Substitutions in a nanobody against the putative regulatory protein ATW55_06850

An isoleucine on one strand of the target lay where two loops of the starting nanobody, CDR2 and CDR3, converged. The target was the putative regulatory protein ATW55_06850 from Bacillota, possibly a single domain of it. Every structure and outcome described here was computed rather than measured.

Target sequence: MNDRLIDLGYGSYVASSRILAIVNPESAPIKRLIQDAREQMKLIDATFGKKTRAVIMADSGHVILAAIEPEAVTARATQDPDKDVHKAQEAGN

Starting nanobody sequence: QVQLQESGGGSVQPGGSLTLSCAASGYTFRKGVMGWFRQAPGKENEGVAAIAIEIGVTTYADSVKGRFTISRDNAKDTVYLRMNSLKPEDTAIYYCASKLYYGNFSGPYDYWGQGTQVTVSS

This is the structural model for those sequences.
């Protein structure tokens, strides 16, 4: 109950408490941030080969790529978790 | 190098539950992805669930979503697959697999366990 799993599309999930920011991938600074995360082995690509629509910055320094729009991720991050299909996520992440 | 050992397979009736374990070793394990795959007789290997170990981002195949849960215990270097509401179509050899580090859940995976049989029969 204290930490919701946020649906990132195409079957992927992240704990809501890990999310610091959700942004659009279109700008040069964000593209640079993505490349920096890749080089540091902190990039998680949850797009499954589809076009990146959202870039999620996590508290651990990870950058997560999702193929759903930033507003969809944001809406899910603020939504009531009673519809969460994954009840057993590791605590403390 | 990463070594993977599965356990927890067995036979259950439809609607039953099993939990698979995959014990792993290797320095880069924490930066990587651990996944469960399965192969039924005469079928291709298919991805079931995966987890990015350090951050805990998970993914599931549509066929198991809501029934299976992947989790990790980093103190034991172990990943679990809790399988609830099992169906005969879940019958397969289940393999644990690892990518040493990487930013997506798609193949290819670098290391594979030997597999554990799960049988769901009516």
């Amino acid at each position: 109950m204290n930490d919701r799993l946020i649906d990132l599309g195409y079957g992927s999930y992240v704990a809501s408490s890990r999310i610091l920011a959700i942004v659009n991938p279109e700008s040069a600074p964000i593209k640079r941030l993505i490349q920096d995360a890749r080089e540091q082995m902190k990039l998680i690509d949850a797009t499954f080969g589809k076009k990146t629509r959202a870039v999620i910055m996590a508290d651990s320094g990870h950058v997560i790529l999702a193929a759903i729009e930033p507003e969809a991720v944001t809406a899910r991050a603020t939504q009531d978790p009673d519809k969460d299909v994954h009840k057993a996520q590791e605590a403390g992440n | 190098q990463v070594q993977l050992q599965e356990s927890g397979g067995g036979s259950v009736q439809p609607g039953g539950s099993l939990t698979l374990s995959c014990a792993a070793s290797g320095y880069t394990f924490r930066k990587g992805v651990m996944g469960w795959f399965r192969q039924a007789p005469g079928k291709e290997n298919e991805g079931v669930a995966a987890i990015a170990i350090e951050i805990g981002v998970t993914t599931y195949a549509d066929s198991v979503k809501g029934r299976f849960t992947i989790s990790r215990d980093n103190a034991k270097d172990t990943v679990y697959l809790r399988m609830n509401s099992l169906k005969p179509e879940d019958t397969a050899i289940y393999y644990c697999a690892s990518k040493l580090y990487y930013g997506n859940f798609s193949g290819p995976y670098d290391y594979w366990g030997q597999g554990t049989q799960v049988t769901v029969s009516s």

Numbering ran sequentially along each chain, not by an antibody scheme. That isoleucine, target Ile44, touched binder Ile55, Val57 and Phe105. Nearby, the binder made backbone hydrogen bonds to target Gly11, Tyr13 and Asp45, and a salt bridge to target Lys42. All substitutions were made in the binder, each set on the best design so far, called the current lead.

Design 1. The substitutions p.Tyr102Phe/p.Gly103Asn altered CDR3, where Tyr102 had no stable contact and Gly103 shared a backbone hydrogen bond with target Asp45. The variant was predicted to lose much of its affinity. No reliable binding pose emerged. Glycine tolerates tight spaces and unusual backbone angles, so replacing it may have disturbed the loop.

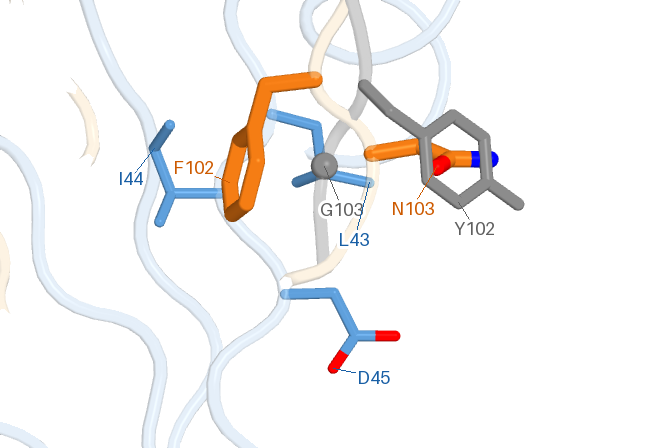
Close-up of p.Tyr102Phe/p.Gly103Asn near target Leu43, Ile44 and Asp45, with old side chains gray, new ones orange and target residues blue. In every panel, a dashed line is a polar contact in that particular model; some don't hold up in repeat predictions, and the text doesn't count them.

Design 2. In p.Ile55Tyr/p.Thr58Trp/p.Phe105His, Ile55 had rested against target Arg18, Ile44 and His62, Thr58 had paired with the backbone of target Tyr13, and Phe105 had touched target Ile44 and Phe48. Compared with the current lead, this binder showed a large predicted loss of affinity. Its placement was uncertain. Bulkier CDR2 residues and a more polar ring at 105 could each have spoiled the fit.

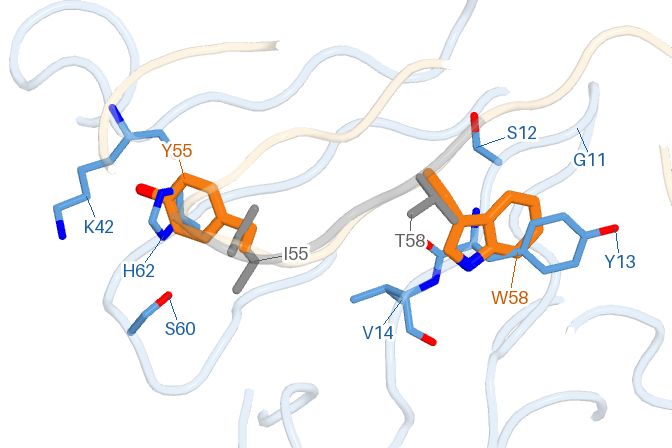
The p.Ile55Tyr/p.Thr58Trp substitutions, overlaid on the earlier pose, near target Tyr13, Val14 and His62.

Design 3. The set p.Arg30Ser/p.Lys31Asn/p.Thr58Arg replaced CDR1 Arg30, which had no lasting contact, Lys31, which sat near the like-charged target Lys42, and the backbone-paired Thr58. Affinity was estimated to be higher than that of the current lead. Arg58 kept the backbone bond and reached target Leu5, while Ser30 and Asn31 made no stable contacts. Binder Ile55 gained a backbone hydrogen bond to target Arg18, and binder Tyr102 engaged target Ile44 and His62. Less repulsion and added packing plausibly helped, and this design became the lead.

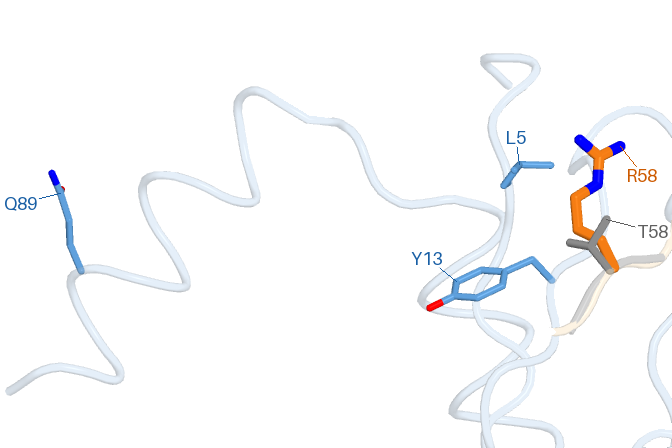
The p.Thr58Arg substitution with target Leu5, Tyr13 and Gln89.

Design 4. With p.Glu54Ala/p.Arg58Gly/p.Asn104Lys, the residues replaced were Glu54, salt-bridged to target Lys42 and touching target His62; Arg58, against target Leu5; and Asn104, against target Asp45. The variant was predicted to lose affinity sharply. The model could not place it with confidence. Alanine cannot form a salt bridge, and glycine may have loosened the paired CDR2 backbone.

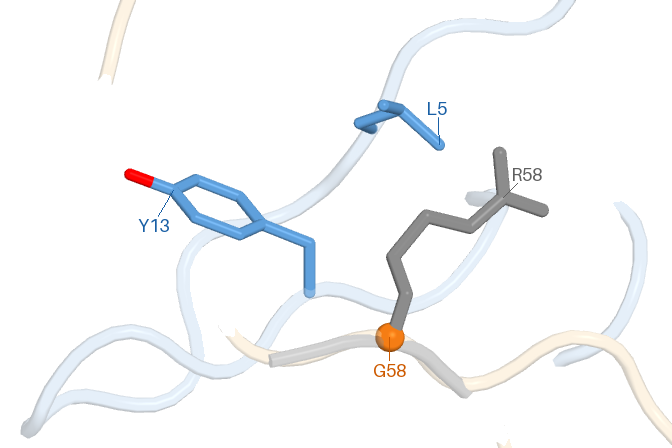
The p.Arg58Gly substitution beside target Leu5 and Tyr13.

Design 5. The pair p.Arg58Trp/p.Tyr101Trp put tryptophan where Arg58 had met target Leu5 and Tyr13, and where CDR3 Tyr101 had leaned on target Met41. Relative to the current lead, the binder showed a steep drop in computed affinity. No dependable pose was found. The broad, rigid indole may have fitted poorly at either site.

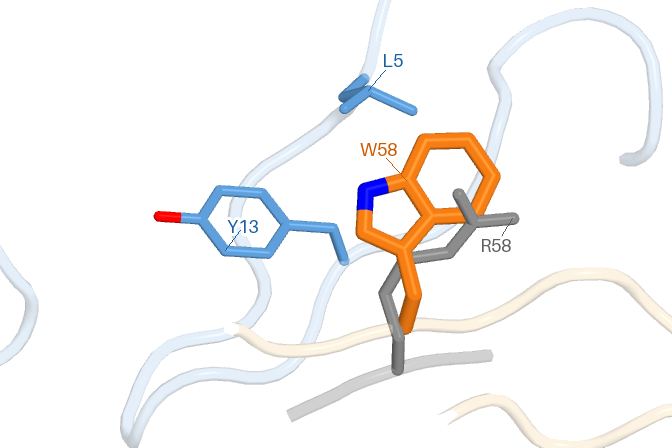
The p.Arg58Trp substitution beside target Leu5 and Tyr13.

Design 6. In p.Gly56Ala/p.Tyr101Leu/p.Asn104Ser, Gly56 had grazed target Tyr13, Tyr101 had contacted target Met41, and Asn104 had contacted target Asp45. Affinity was estimated to be far below that of the current lead. The binding geometry was unresolved. Losing tyrosine's particular shape at 101, or glycine's flexibility in CDR2, might have been responsible.

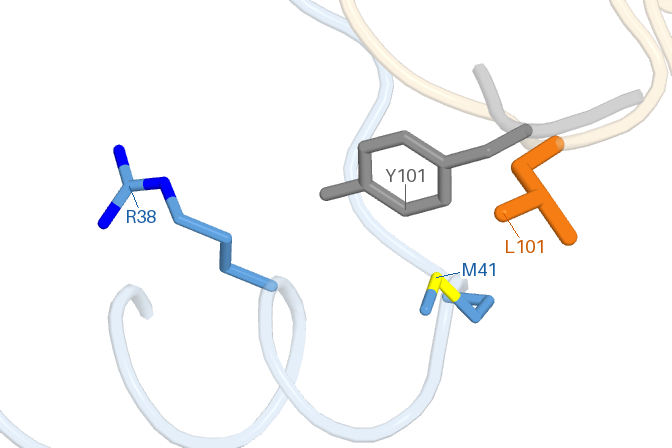
The p.Tyr101Leu substitution near target Arg38 and Met41.

Design 7. The substitutions p.Val57Ile/p.Asn104Leu/p.Phe105Asn changed Val57, nestled among target Val14, Ile44 and Ile64, together with Asn104 by target Asp45 and Phe105 on target Ile44. The variant lost a great deal of predicted affinity. It had no trustworthy pose. Asparagine would cover a nonpolar surface poorly, and even one extra carbon at 57 may have caused crowding.

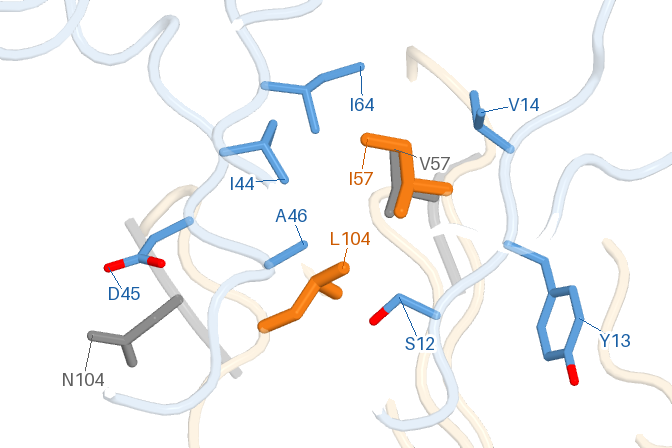
The p.Val57Ile/p.Asn104Leu substitutions near target Val14, Ile44, Asp45 and Ile64.

Design 8. In p.Ala52Asn/p.Tyr102Ser/p.Asp110Glu, CDR2 Ala52 had only brushed target Ile44, and CDR3 Asp110 had no stable partner. Tyr102 had packed against target Leu43, Ile44 and His62, hydrogen-bonding to the last. Against the current lead, this binder showed a predicted gain in affinity. Asn52 packed against target Ile44, while Ser102 and Glu110 made no steady contacts. Binder Asn31 now hydrogen-bonded to target His62 and the Met41 backbone, and framework Arg72 to the backbone of target Asn93. Removing the tyrosine ring may have made room for Asn31. All three substitutions were carried forward.

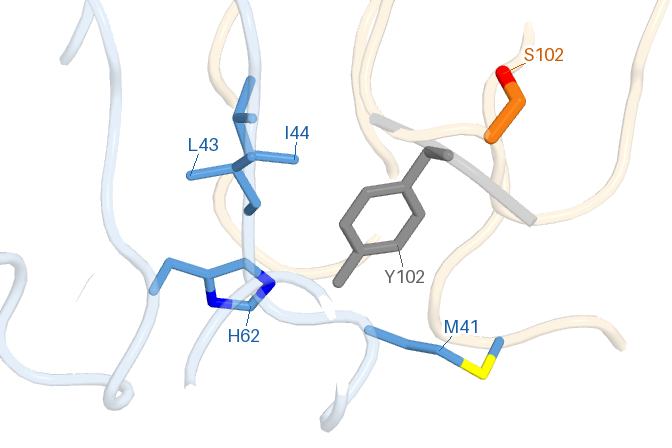
The p.Tyr102Ser substitution with target Met41, Leu43, Ile44 and His62.

Design 9. The pair p.Thr59Asp/p.Tyr101Lys replaced two hydrogen-bonding residues. Thr59 had bonded to target Ser12 and the Gly11 backbone while touching target Phe48. Tyr101 had packed against target Met41 and Leu43 and bonded to the latter's backbone. Estimated affinity fell far short of the current lead's. No convincing pose remained, possibly because charges are costly to bury beside nonpolar side chains.

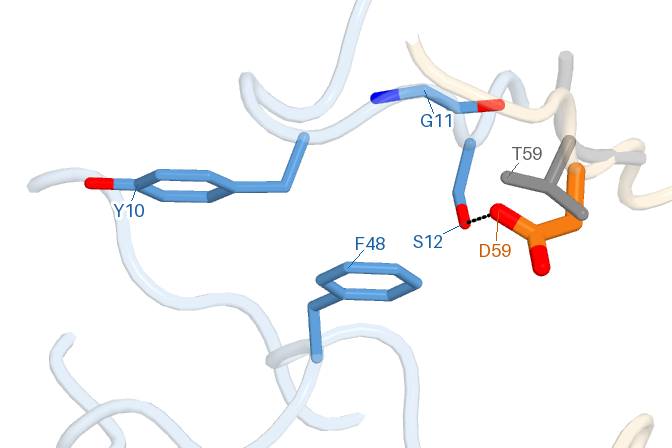
The p.Thr59Asp substitution near target Gly11, Ser12 and Phe48.

Design 10. The set p.Glu54Asp/p.Gly56Arg/p.Phe105Ile altered the salt bridge partner of target Lys42, a glycine skimming target Tyr13 and Asn93, and the ring on target Ile44. The variant was predicted to lose affinity heavily. Asp54 preserved the salt bridge, but Arg56 lay near the like-charged target Arg18, and Ile105 made only glancing contacts. Binder Thr59 also lost its bond to target Gly11. Repulsion and thinner packing probably outweighed new contacts elsewhere.

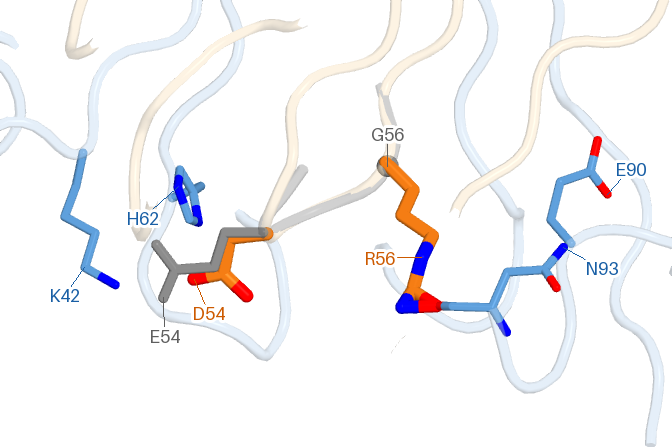
The p.Glu54Asp/p.Gly56Arg substitutions with target Lys42, His62, Glu90 and Asn93.

Design 11. In p.Asn31Arg/p.Asn52Ala/p.Arg58Thr, Asn31 had hydrogen-bonded to target Met41 and His62, Asn52 had touched target Ile44, and Arg58 had touched target Leu5. Compared with the current lead, the binder showed a large loss of modelled affinity. Arg31 made neither hydrogen bond, and Thr58 kept its backbone pairing but no longer reached target Leu5. Ala52 still packed against target Ile44, which suggested that positions 31 and 58 mattered more.

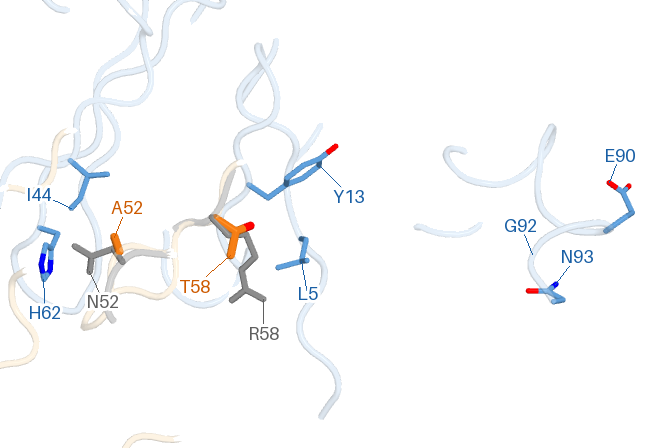
The p.Arg58Thr/p.Asn52Ala substitutions with target Leu5, Tyr13, Ile44 and His62.

Design 12. The substitutions p.Glu54Arg/p.Arg58Gly/p.Gly103Thr reversed the charge facing target Lys42, removed the side chain on target Leu5, and replaced the glycine paired with target Asp45. Affinity was estimated to be much lower than that of the current lead. The binder could not be docked reliably. Arginine facing lysine would probably turn attraction into repulsion, though the other changes may also have contributed.

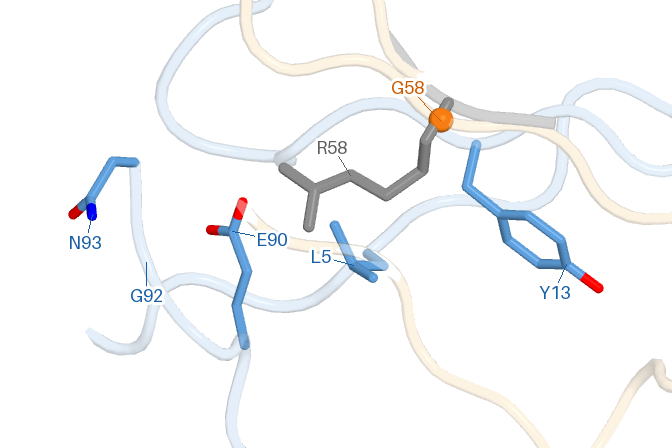
The p.Arg58Gly substitution, overlaid on the earlier pose, near target Leu5 and Tyr13.

Design 13. In p.Ile55Phe/p.Thr59Gln/p.Gly103Glu, Ile55 had fitted among target Arg18, Ile44, Ala58 and His62, Thr59 had bonded to target Gly11 and Ser12, and Gly103 to target Asp45. The variant suffered a major predicted loss of affinity. Its pose was indeterminate. All three replacements were larger, and glutamate may also have been repelled by the target's aspartate.

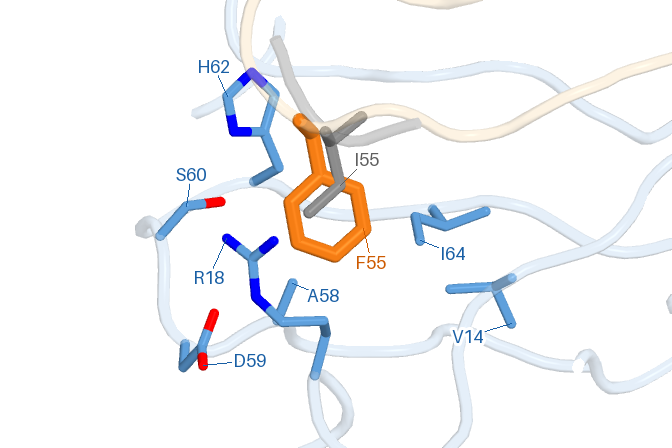
The p.Ile55Phe substitution among target Arg18, Ala58, His62 and Ile64.

Design 14. The pair p.Ile55Pro/p.Gly103Leu changed one contact in each loop, Ile55 by target Arg18 and His62, and Gly103 on the backbone of target Asp45. Relative to the current lead, this binder showed a severe drop in predicted affinity. The pose shifted, neither new residue held a contact, and binder Glu54 lost its salt bridge. Proline's constrained backbone or leucine's bulk may have reshaped a loop.

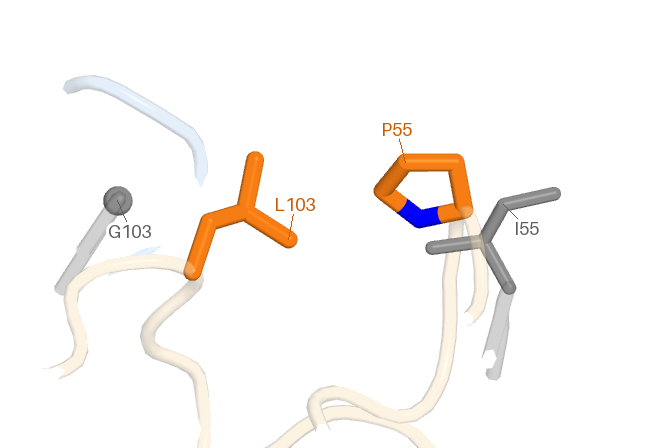
The p.Ile55Pro/p.Gly103Leu substitutions, with the old binder overlaid on the new pose and no target residue near enough to draw.

Design 15. The set p.Ile55Thr/p.Gly103Ser/p.Asn104Ser placed small hydroxyl side chains where Ile55 had packed against four target residues, Gly103 had bonded to target Asp45, and Asn104 now only grazed it. Affinity was estimated to lie far below the current lead's. No credible pose resulted. Threonine kept isoleucine's branching, but perhaps offered too little nonpolar surface.

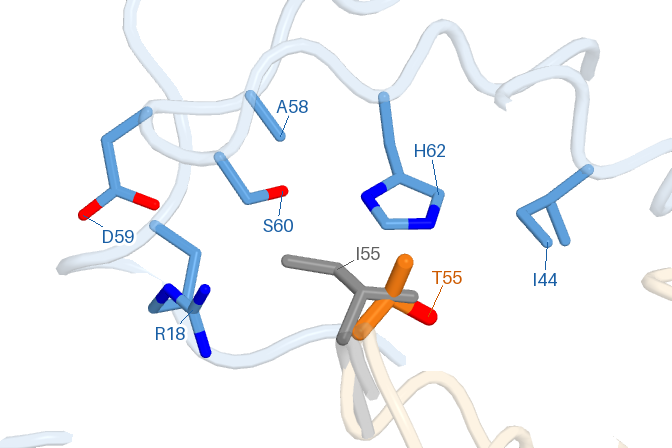
The p.Ile55Thr substitution, overlaid on the earlier pose, near target Arg18, Ile44, Ala58 and His62.

Design 16. The pair p.Gly103Trp/p.Phe105Tyr enlarged the CDR3 residues that met target Asp45 and Ile44, respectively. The variant was predicted to lose affinity, though not drastically. Trp103 retained the backbone bond and packed against target Leu43 and Asp45, so glycine was not essential to that bond. However, Tyr105 only skimmed target Ile44, and binder Ile55 lost contact with it. Poorer coverage of that isoleucine was a plausible cause.

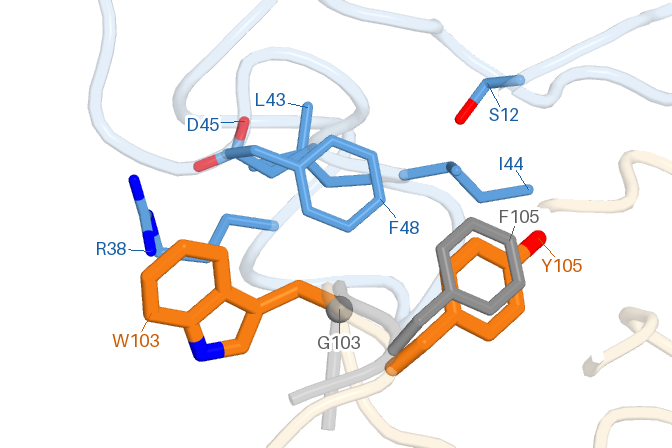
The p.Gly103Trp/p.Phe105Tyr substitutions with target Leu43, Ile44, Asp45 and Phe48.

Design 17. In p.Asn52Leu/p.Ile55Leu/p.Thr59Tyr, Asn52 and Ile55 had both touched target Ile44, and Thr59 had bonded to target Gly11 and Ser12. Against the current lead, the binder showed a large computed loss of affinity. Leu52 still touched target Ile44, but Leu55 traded it for target Ile64, and Tyr59 made neither hydrogen bond. Binder Glu54 lost its salt bridge and binder Val57 two packing partners, suggesting that the added bulk unseated CDR2.

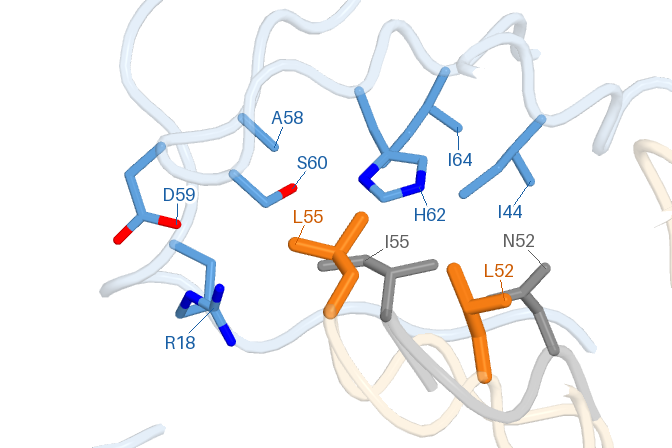
The p.Ile55Leu/p.Asn52Leu substitutions with target Arg18, Ile44, His62 and Ile64.

Design 18. The pair p.Val33Thr/p.Leu100Glu made two nonpolar residues polar, one in CDR1 and one in CDR3, neither of which had a stable target contact. Affinity was estimated to exceed that of the current lead. The new residues made no steady contacts either, and binder Arg72 let go of target Asn93, so the contacts did not explain the gain. This design became the lead.

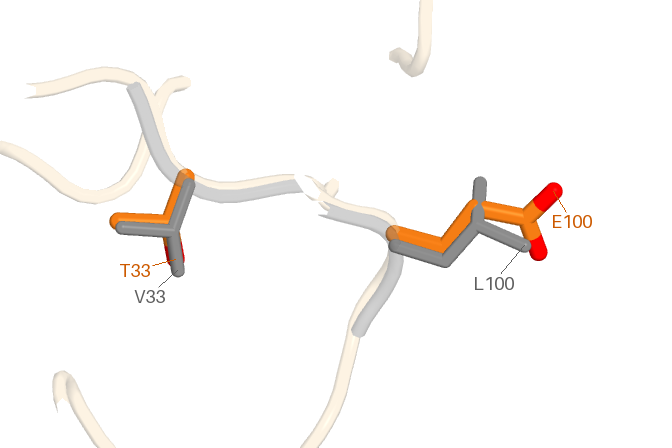
The p.Val33Thr/p.Leu100Glu substitutions, with no target residue near enough to draw.

Design 19. The pair p.Thr59Ile/p.Phe105Tyr removed a hydroxyl from the residue bonded to target Gly11 and Ser12, and added one to the ring on target Ile44. The variant was predicted to lose much of its affinity. Ile59 touched target Gly11 and Phe48 without hydrogen bonds. Tyr105 again only brushed target Ile44, from which binder Asn52 and Ile55 also withdrew. Both the lost bonds and the looser packing probably counted.

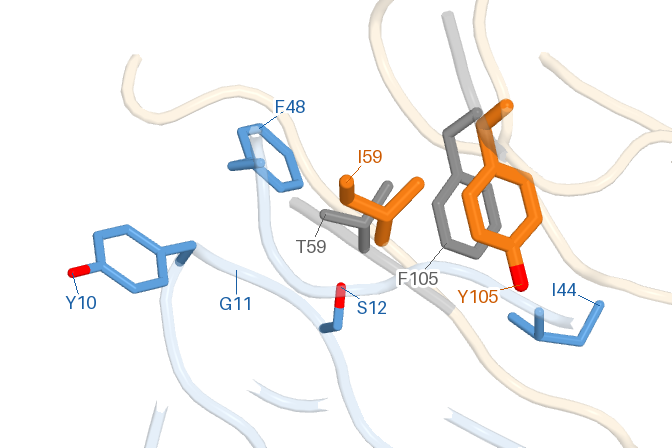
The p.Thr59Ile/p.Phe105Tyr substitutions with target Gly11, Ser12, Ile44 and Phe48.

Design 18 was the best overall, with a confidently modelled interface and far higher predicted affinity than the starting nanobody. It carried p.Arg30Ser/p.Lys31Asn/p.Val33Thr/p.Ala52Asn/p.Thr58Arg/p.Leu100Glu/p.Tyr102Ser/p.Asp110Glu.

Final sequence: QVQLQESGGGSVQPGGSLTLSCAASGYTFSNGTMGWFRQAPGKENEGVAAINIEIGVRTYADSVKGRFTISRDNAKDTVYLRMNSLKPEDTAIYYCASKEYSGNFSGPYEYWGQGTQVTVSS

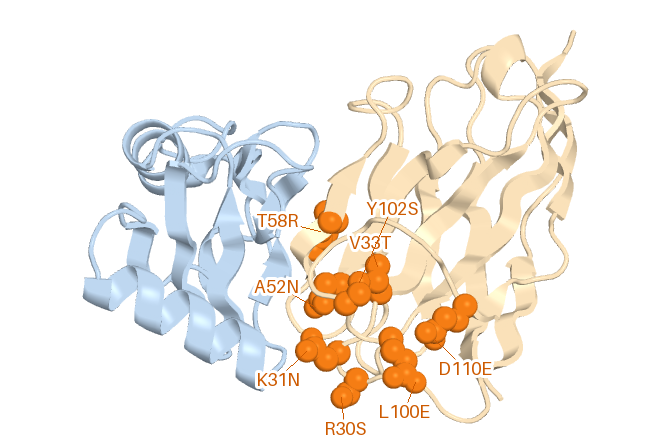
The final complex, with the target pale blue, the binder pale orange and side chains that differ from the start as orange spheres.

Because substitutions always came in groups, preferences at single positions remained inferences. The predictions favored close, mostly nonpolar packing around target Ile44, supplied by binder Ile55, Val57 and Phe105, with Asn52 alongside. They also favored backbone pairing, from binder Arg58 and Tyr60 to target Tyr13 and Gly11, and from binder Gly103 to target Asp45.

Around that core, the preferred binder side chains were a small hydroxyl-bearing one at 59 for target Gly11 and Ser12, an acid at 54 for target Lys42, and a long arginine at 58 for target Leu5. Tyrosine at 101 suited target Met41 and Leu43, and a neutral amide at 31, accompanied by serine at 102, suited target Met41 and His62.

The predictions argued against added positive charge near target Lys42 or Arg18, and against replacing binder Ile55, Thr59, Gly103 or Phe105, since every design that did so fell behind. The gains came from changes around the edges that left those contacts in place.